# Recognizing a UPF0225 protein with a helical minibinder

An arginine stands at one edge of this binding site, offering a charged tip for polar partners and a long stem for nonpolar ones. It belongs to the target, the UPF0225 protein CTY14_00040 from Nitrosomonadales, and faces a minibinder of 92 residues. All structures and shifts in binding described here come from computation, and none has been checked by experiment.

Target sequence: MSECPCGSGNAYQACCEQYHLGIAAPNAEALMRSRYSAYVLKLEAYLLTTWHPDTRPADLNLNQDPIKWLGLQVKKYKKIDENHAVVEFVARYKHADNLSGRAERLHETSQFERIHANWYYLNGDHQ

Starting binder: DREVDREIRRFVRRLKRLAGLSEQEEEQFRKQFTYAARRMPERDRRRFVRALLRGDFREARRVYEENGINFILLDFIEDMMPEAVEELRREQ

Modelled complex:
Amino acid sequence: MSECPCGSGNAYQACCEQYHLGIAAPNAEALMRSRYSAYVLKLEAYLLTTWHPDTRPADLNLNQDPIKWLGLQVKKYKKIDENHAVVEFVARYKHADNLSGRAERLHETSQFERIHANWYYLNGDHQ
Amino acid sequence: DREVDREIRRFVRRLKRLAGLSEQEEEQFRKQFTYAARRMPERDRRRFVRALLRGDFREARRVYEENGINFILLDFIEDMMPEAVEELRREQ
């Protein structure tokens, strides 16, 4: 119905919804976009299910998250090999208690690993 | 179909009890399993859900793979809730 939060320009139902309903993302960029959309929509279980088991936190407490996400720009996607990829992106946000302030930027290069047929978020380097 | 939907709810309620899922997690898991099951033929839907109810996640995964479906939630449940999966097996 509405545009997907990931900024692809597609409707949510034609973009990230299938992944949020449990279909594995076909590559690390699709996974990264779907995880950003999940942060916007507060889909905590999706974020945990797509988190690499070696780095997965016990919980995220997204209901206590004071962040309002303002947009995503994928800068670079690189498939290193069949099971490893990186995605560089910038996400803009504001804290919920300071919406009149300037937007802040999260600039991250995220690493992804495929285990069997499924991609997982491993960790990220902040810039 | 109604029978598969009812059995998925039963499975997720058992999982919630055994693993302490929140109401939000329960609803999300129910939606995900329902969506996956609807992508299968009727015979495979029943086979899938019955495998879930008895904790036979190897068989549940095989049903997905036979239908060309990549579904990630089973791996998560086995990794994060192994004691709940074991208890599902004992209850059968």

The arginine is target Arg56, which meets Phe76, Asp79 and Met80 on the binder's helix 5. Binder helix 2 lies against target His20 to Ile23 and Ala45, while a binder loop pairs its backbone with target Ala24. Each candidate is built from, and compared with, the reference, meaning the best design so far.

## Helix 2 and the start of helix 5

Under the mutation of binder Tyr35 to His, the interface is predicted to become neither stronger nor weaker. The smaller ring rests on target Leu21 and Ile23 just as tyrosine does, so it seems an adequate substitute. Binder Gln24 also gains a hydrogen bond to the backbone of target Lys42, but the reference stays as it is.

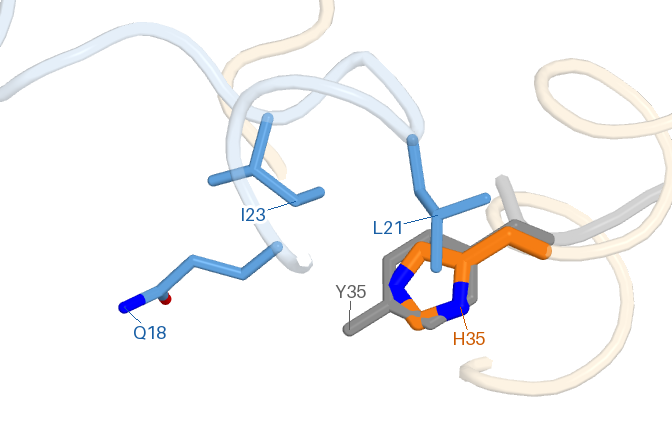
Tyr35 to His beside target Gln18, Leu21 and Ile23, with the old side chain gray, the new one orange and target residues blue. Throughout, dashed lines are the polar contacts of just the one model drawn; a bond that most other predictions lack is treated as absent in the text.

The predicted binding outcome for Lys31 to Leu, with the reference as the point of comparison, is a wash. Both side chains only graze target Leu21, probably too lightly for a more hydrophobic residue to matter. Lys31 remains.

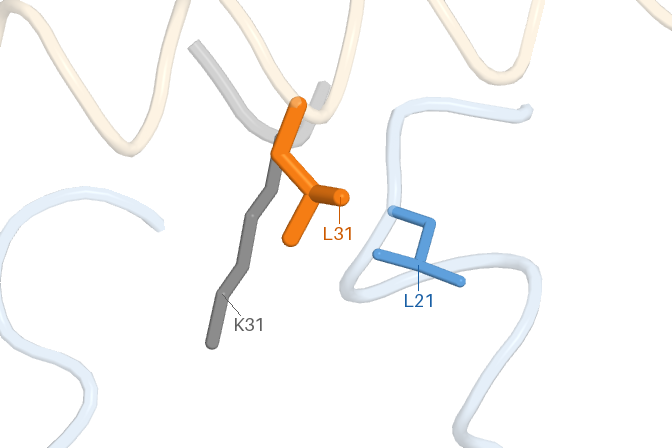
Lys31 to Leu near target Leu21.

Judged against the reference, the Ile72 to Trp candidate has a looser predicted hold on the target. Isoleucine sits against Asn118 and Tyr120 of a target strand, whereas the tryptophan candidate yields no reliable bound arrangement. The indole may be too bulky for this space, though there are no dependable contacts to confirm it. Ile72 is retained.

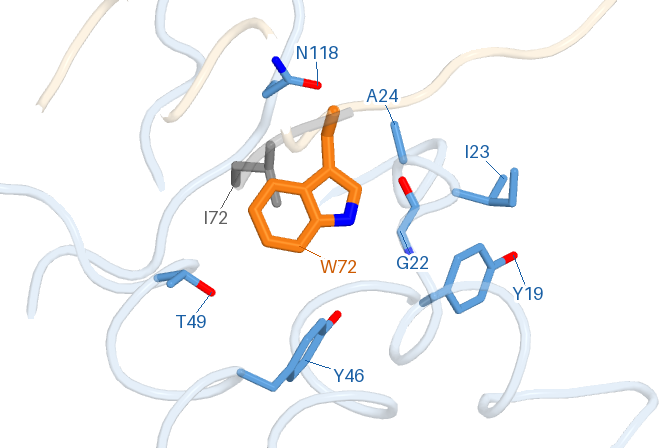
Ile72 to Trp among target residues including Tyr19, Ile23, Tyr46, Thr49 and Asn118.

With Tyr35 to Met, the modelled interface becomes weaker. Tyrosine covers target Leu21 and Ile23, but with methionine the binder cannot be placed with confidence, leaving the cause uncertain. Hydrophobic character alone does not appear sufficient here, and the mutation is dropped.

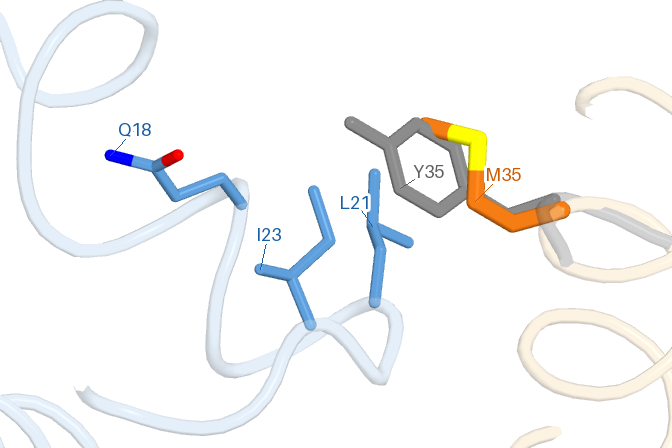
Tyr35 to Met beside target Gln18, Leu21 and Ile23.

## The flank around target Arg56

For Glu86 to Ala, the computed outcome is a draw with the reference. This position lies in binder helix 6, and neither residue makes lasting contact with the target. Removing a charge so far from the interface seems immaterial, and Glu86 stays.

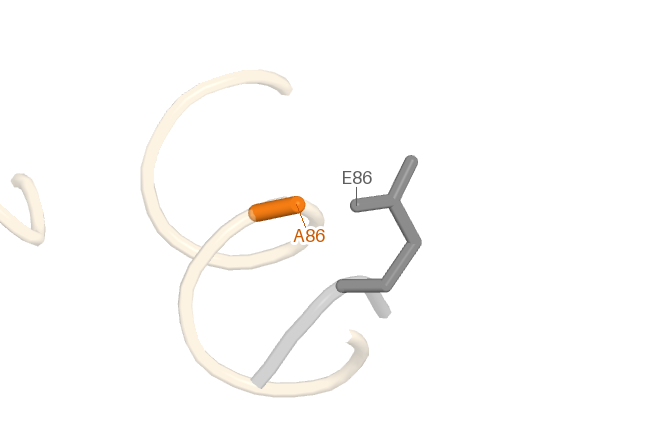
Glu86 to Ala, with no target residue close enough to be drawn.

Set beside the reference, the Asp79 to Glu candidate is predicted to hold neither more firmly nor more loosely. Aspartate forms a salt bridge with target Arg56, while the longer glutamate gives that up and leans on target Pro53. The new contact may offset the old, or the bridge may be worth little, as is common for ion pairs exposed to water. Asp79 is kept.

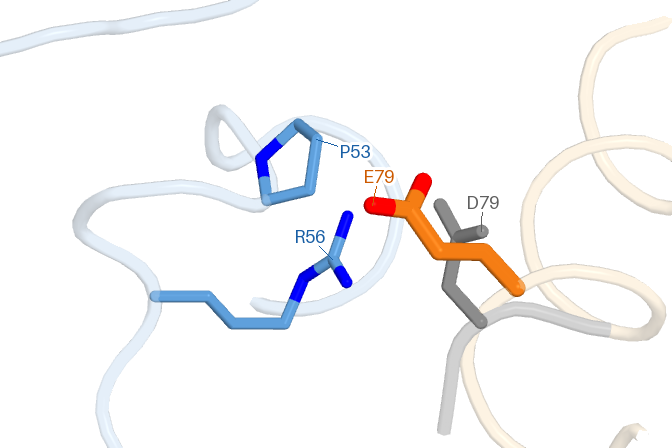
Asp79 to Glu near target Pro53 and Arg56.

Under Asp75 to Arg together with Met80 to Gln, the interface is expected to become stronger. Asp75 only skims target Asn118 and Tyr120, whereas the longer arginine lies against target His116. Gln80 preserves methionine's packing on target Arg56 and adds a hydrogen bond to it, a pairing that suits an amide and a guanidinium group. Binder Ile72 also picks up contact with target Thr49. This candidate cannot apportion the credit between its mutations, and both enter the new reference.

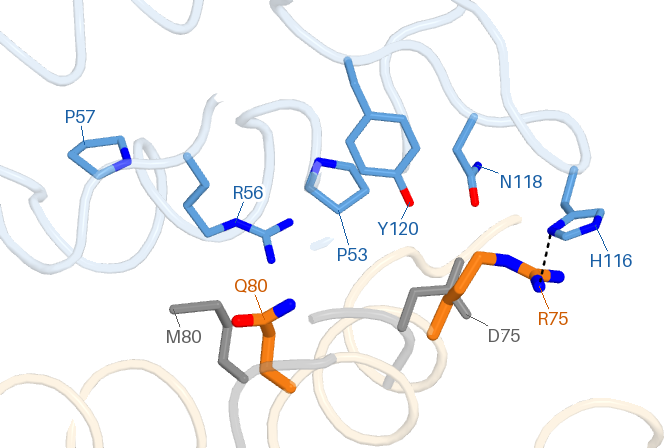
Asp75 to Arg and Met80 to Gln, with target residues including Arg56, His116, Asn118 and Tyr120.

## The patch at target Leu21

The predicted binding outcome for Ala36 to Val is a gain over the reference. Alanine has no persistent contact with the target, while valine just reaches target Leu21 and Ile23. Its extra methyl groups plausibly begin to fill a gap beside these nonpolar residues, although so light a touch explains the gain only in part. Val36 is carried forward.

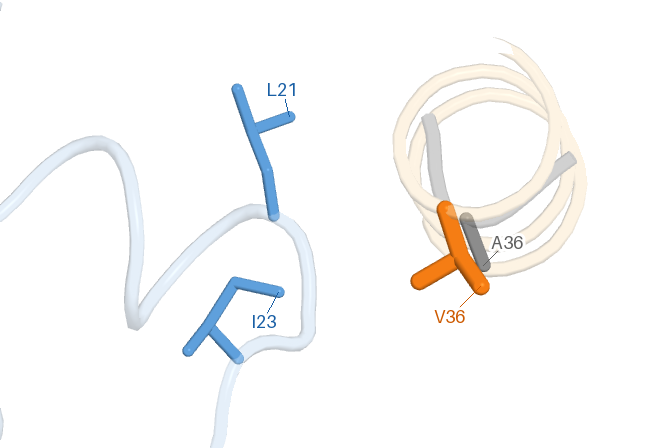
Ala36 to Val beside target Leu21 and Ile23.

Judged against this reference, the Tyr35 to Ser candidate has a firmer modelled grip. Tyrosine here touches target Gln18, Leu21 and Ile23. Serine retains only Leu21, but also hydrogen-bonds to its backbone. Elsewhere, binder Gln28 gains packing on target Leu43, Phe29 on Ala45, and Val36 on Gly22.

A reasonable inference is that the short side chain lets helix 2 settle closer while anchoring it to the target's main chain. Histidine and methionine, tried before Val36 was present, are both larger and bring no predicted gain. Ser35 joins the reference.

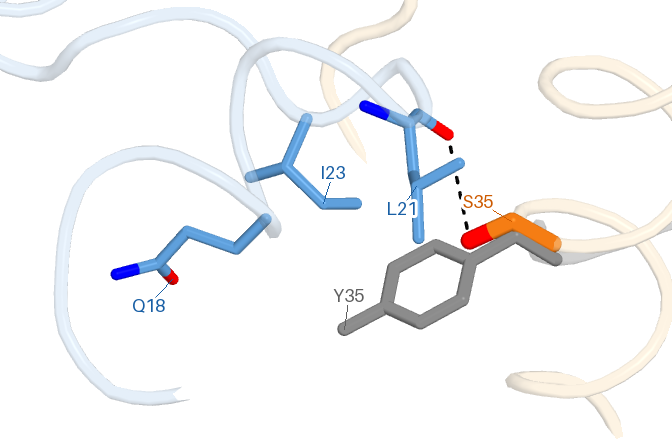
Tyr35 to Ser beside target Gln18, Leu21 and Ile23.

## The binder loop and the surface at target Thr49

With Phe76 to Tyr, the interface is predicted to be about as strong as before. Either ring spans target Leu48, Thr49 and Arg56, and the added hydroxyl finds no new partner. The shared aromatic ring seems to be what counts, and Phe76 stays.

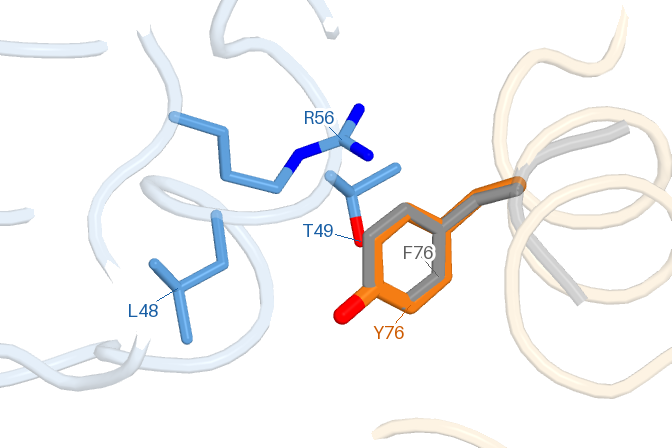
Phe76 to Tyr against target Leu48, Thr49 and Arg56.

For Asn70 to Lys, the computed outcome relative to the reference is a loss. This loop residue pairs backbone to backbone with target Ala24, and asparagine also packs on Ala24 and hydrogen-bonds to target Asn118 and the backbone of Ala117. Lysine keeps only the backbone pairing and brings its positive charge close to target Arg114. Binder Val36 loses contact with target Gly22 as well. Lost hydrogen bonds and charge repulsion probably both contribute, and Asn70 is retained.

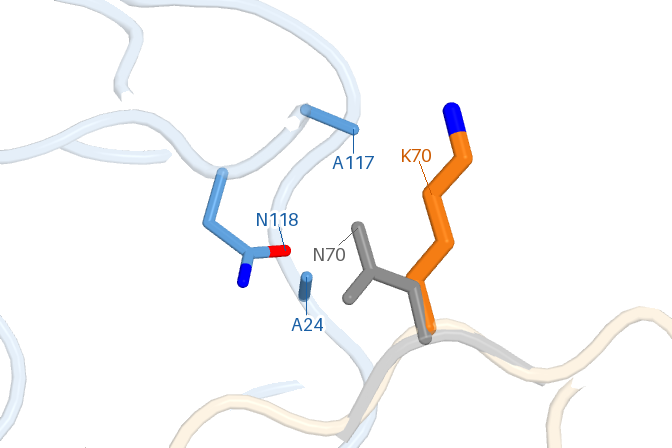
Asn70 to Lys near target Ala24, Ala117 and Asn118.

Compared with the reference, the candidate combining Asn70 to Thr and Phe76 to His has a far looser predicted hold. Threonine maintains the backbone pairing and packing at target Ala24 but lacks the hydrogen bonds to Ala117 and Asn118. Histidine, smaller and more polar than phenylalanine, touches target Thr49 and Arg56 but no longer Leu48. Binder Gln28 also loses its hydrogen bond to the backbone of target Ala45. Either mutation or both could be responsible, and neither is adopted.

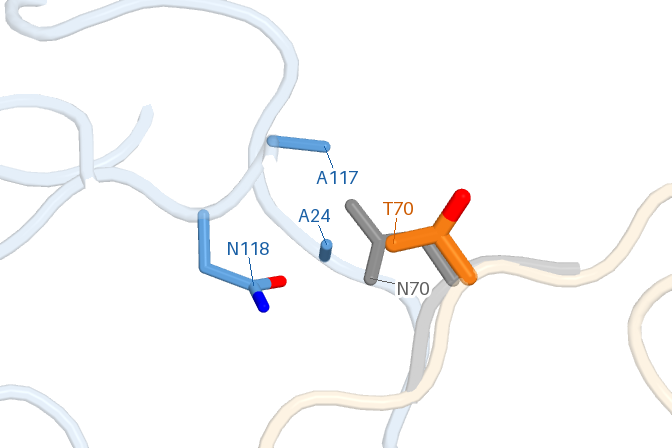
Asn70 to Thr, one of this candidate's two mutations, near target Ala24, Ala117 and Asn118.

Under Phe76 to Met, the modelled interface becomes weaker. Methionine still meets target Thr49 but gives up Leu48 and Arg56. A flexible chain apparently cannot cover the breadth of surface that a flat six-membered ring does, so the reference is unchanged.

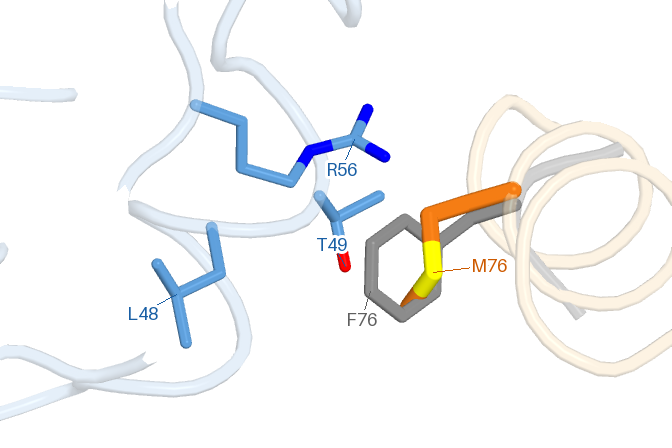
Phe76 to Met against target Leu48, Thr49 and Arg56.

## The target helix at Ala45 and the edge at Arg56

The predicted binding outcome for Gln28 to Glu is an improvement on the reference. Both residues pack on target Leu43 and Ala45. Glutamine hydrogen-bonds to the backbone of Ala45, and glutamate extends this to the backbones of Glu44 and Tyr46. Binder Gln32 also gains packing on target His20.

These target residues lie at the start of a helical stretch, where backbone NH groups typically lack partners. A carboxylate accepts hydrogen bonds through both oxygens and suits the partial positive charge of such a helix end, so Glu28 probably acts as a cap. It becomes part of the reference.

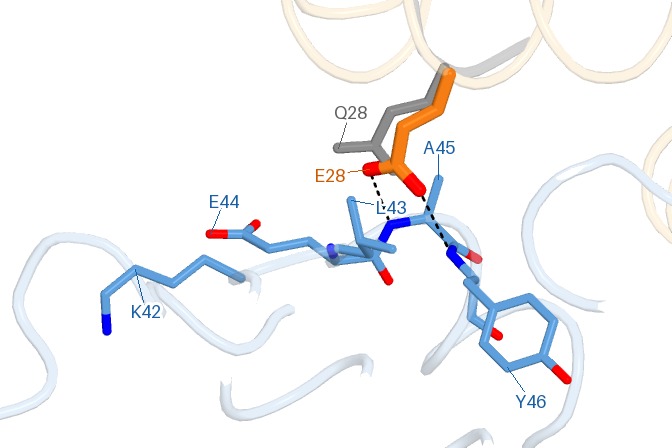
Gln28 to Glu beside target Lys42, Leu43, Glu44, Ala45 and Tyr46.

Judged against the reference, the Gln80 to Met candidate is expected to hold about equally well. Restoring methionine removes the hydrogen bond to target Arg56 but preserves the packing. That bond therefore seems dispensable, which suggests that Arg75 drives the earlier paired gain, although the surrounding design has since changed. Gln80 remains.

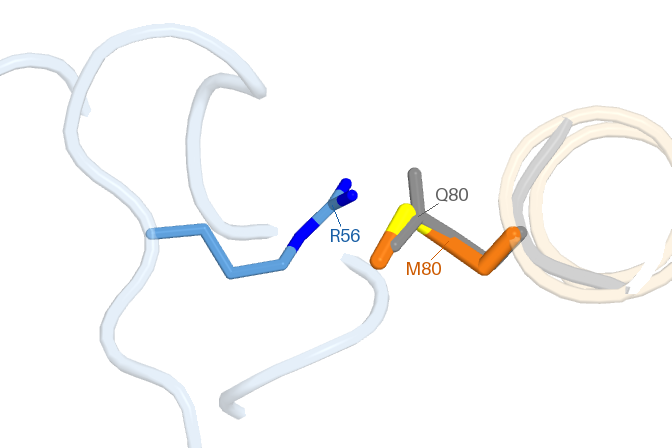
Gln80 to Met beside target Arg56.

With Phe76 to Leu, the predicted interface becomes much weaker. Leucine reaches only target Thr49, abandoning Leu48 and Arg56. Over on helix 2, binder Gln32 loses its packing on target His20, and Val36 on Gly22. These wider losses hint that the ring helps seat the whole binder, and may explain why leucine fares so poorly. Phe76 is kept.

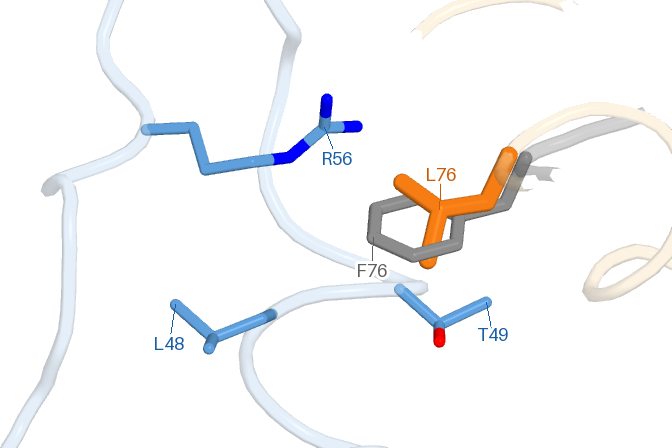
Phe76 to Leu against target Leu48, Thr49 and Arg56.

## What this target wants from a binder

The best design carries Gln28 to Glu, Tyr35 to Ser, Ala36 to Val, Asp75 to Arg and Met80 to Gln. It is predicted to bind far better than the starting design, and its interface is modelled with confidence.

Final binder: DREVDREIRRFVRRLKRLAGLSEQEEEEFRKQFTSVARRMPERDRRRFVRALLRGDFREARRVYEENGINFILLRFIEDQMPEAVEELRREQ

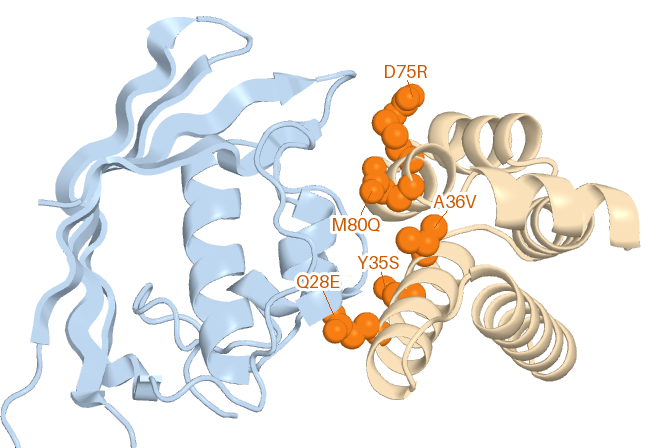
The final complex, with the target pale blue, the binder pale orange and the side chains that differ from the start as orange spheres.

Along binder helix 2, the predictions favor side chains that engage the target's backbone: a carboxylate at 28 for Glu44 to Tyr46, and a small hydroxyl at 35 for Leu21. Valine at 36 adds compact nonpolar contact by target Gly22. In the binder loop, they favor asparagine at 70, whose amide links to target Ala117 and Asn118.

On helix 5, they favor isoleucine at 72 and phenylalanine or tyrosine at 76, spanning target Leu48, Thr49 and Arg56. Arginine at 75, against target His116, is favored too, though it is never tested alone. The substitutions tried at binder positions 31, 79 and 86 make little predicted difference, as does the choice between glutamine and methionine at 80.

The predictions argue against methionine at binder position 35, tryptophan at 72, and lysine at 70, where it approaches target Arg114. They also argue against replacing the ring at 76 with an aliphatic chain, leucine above all.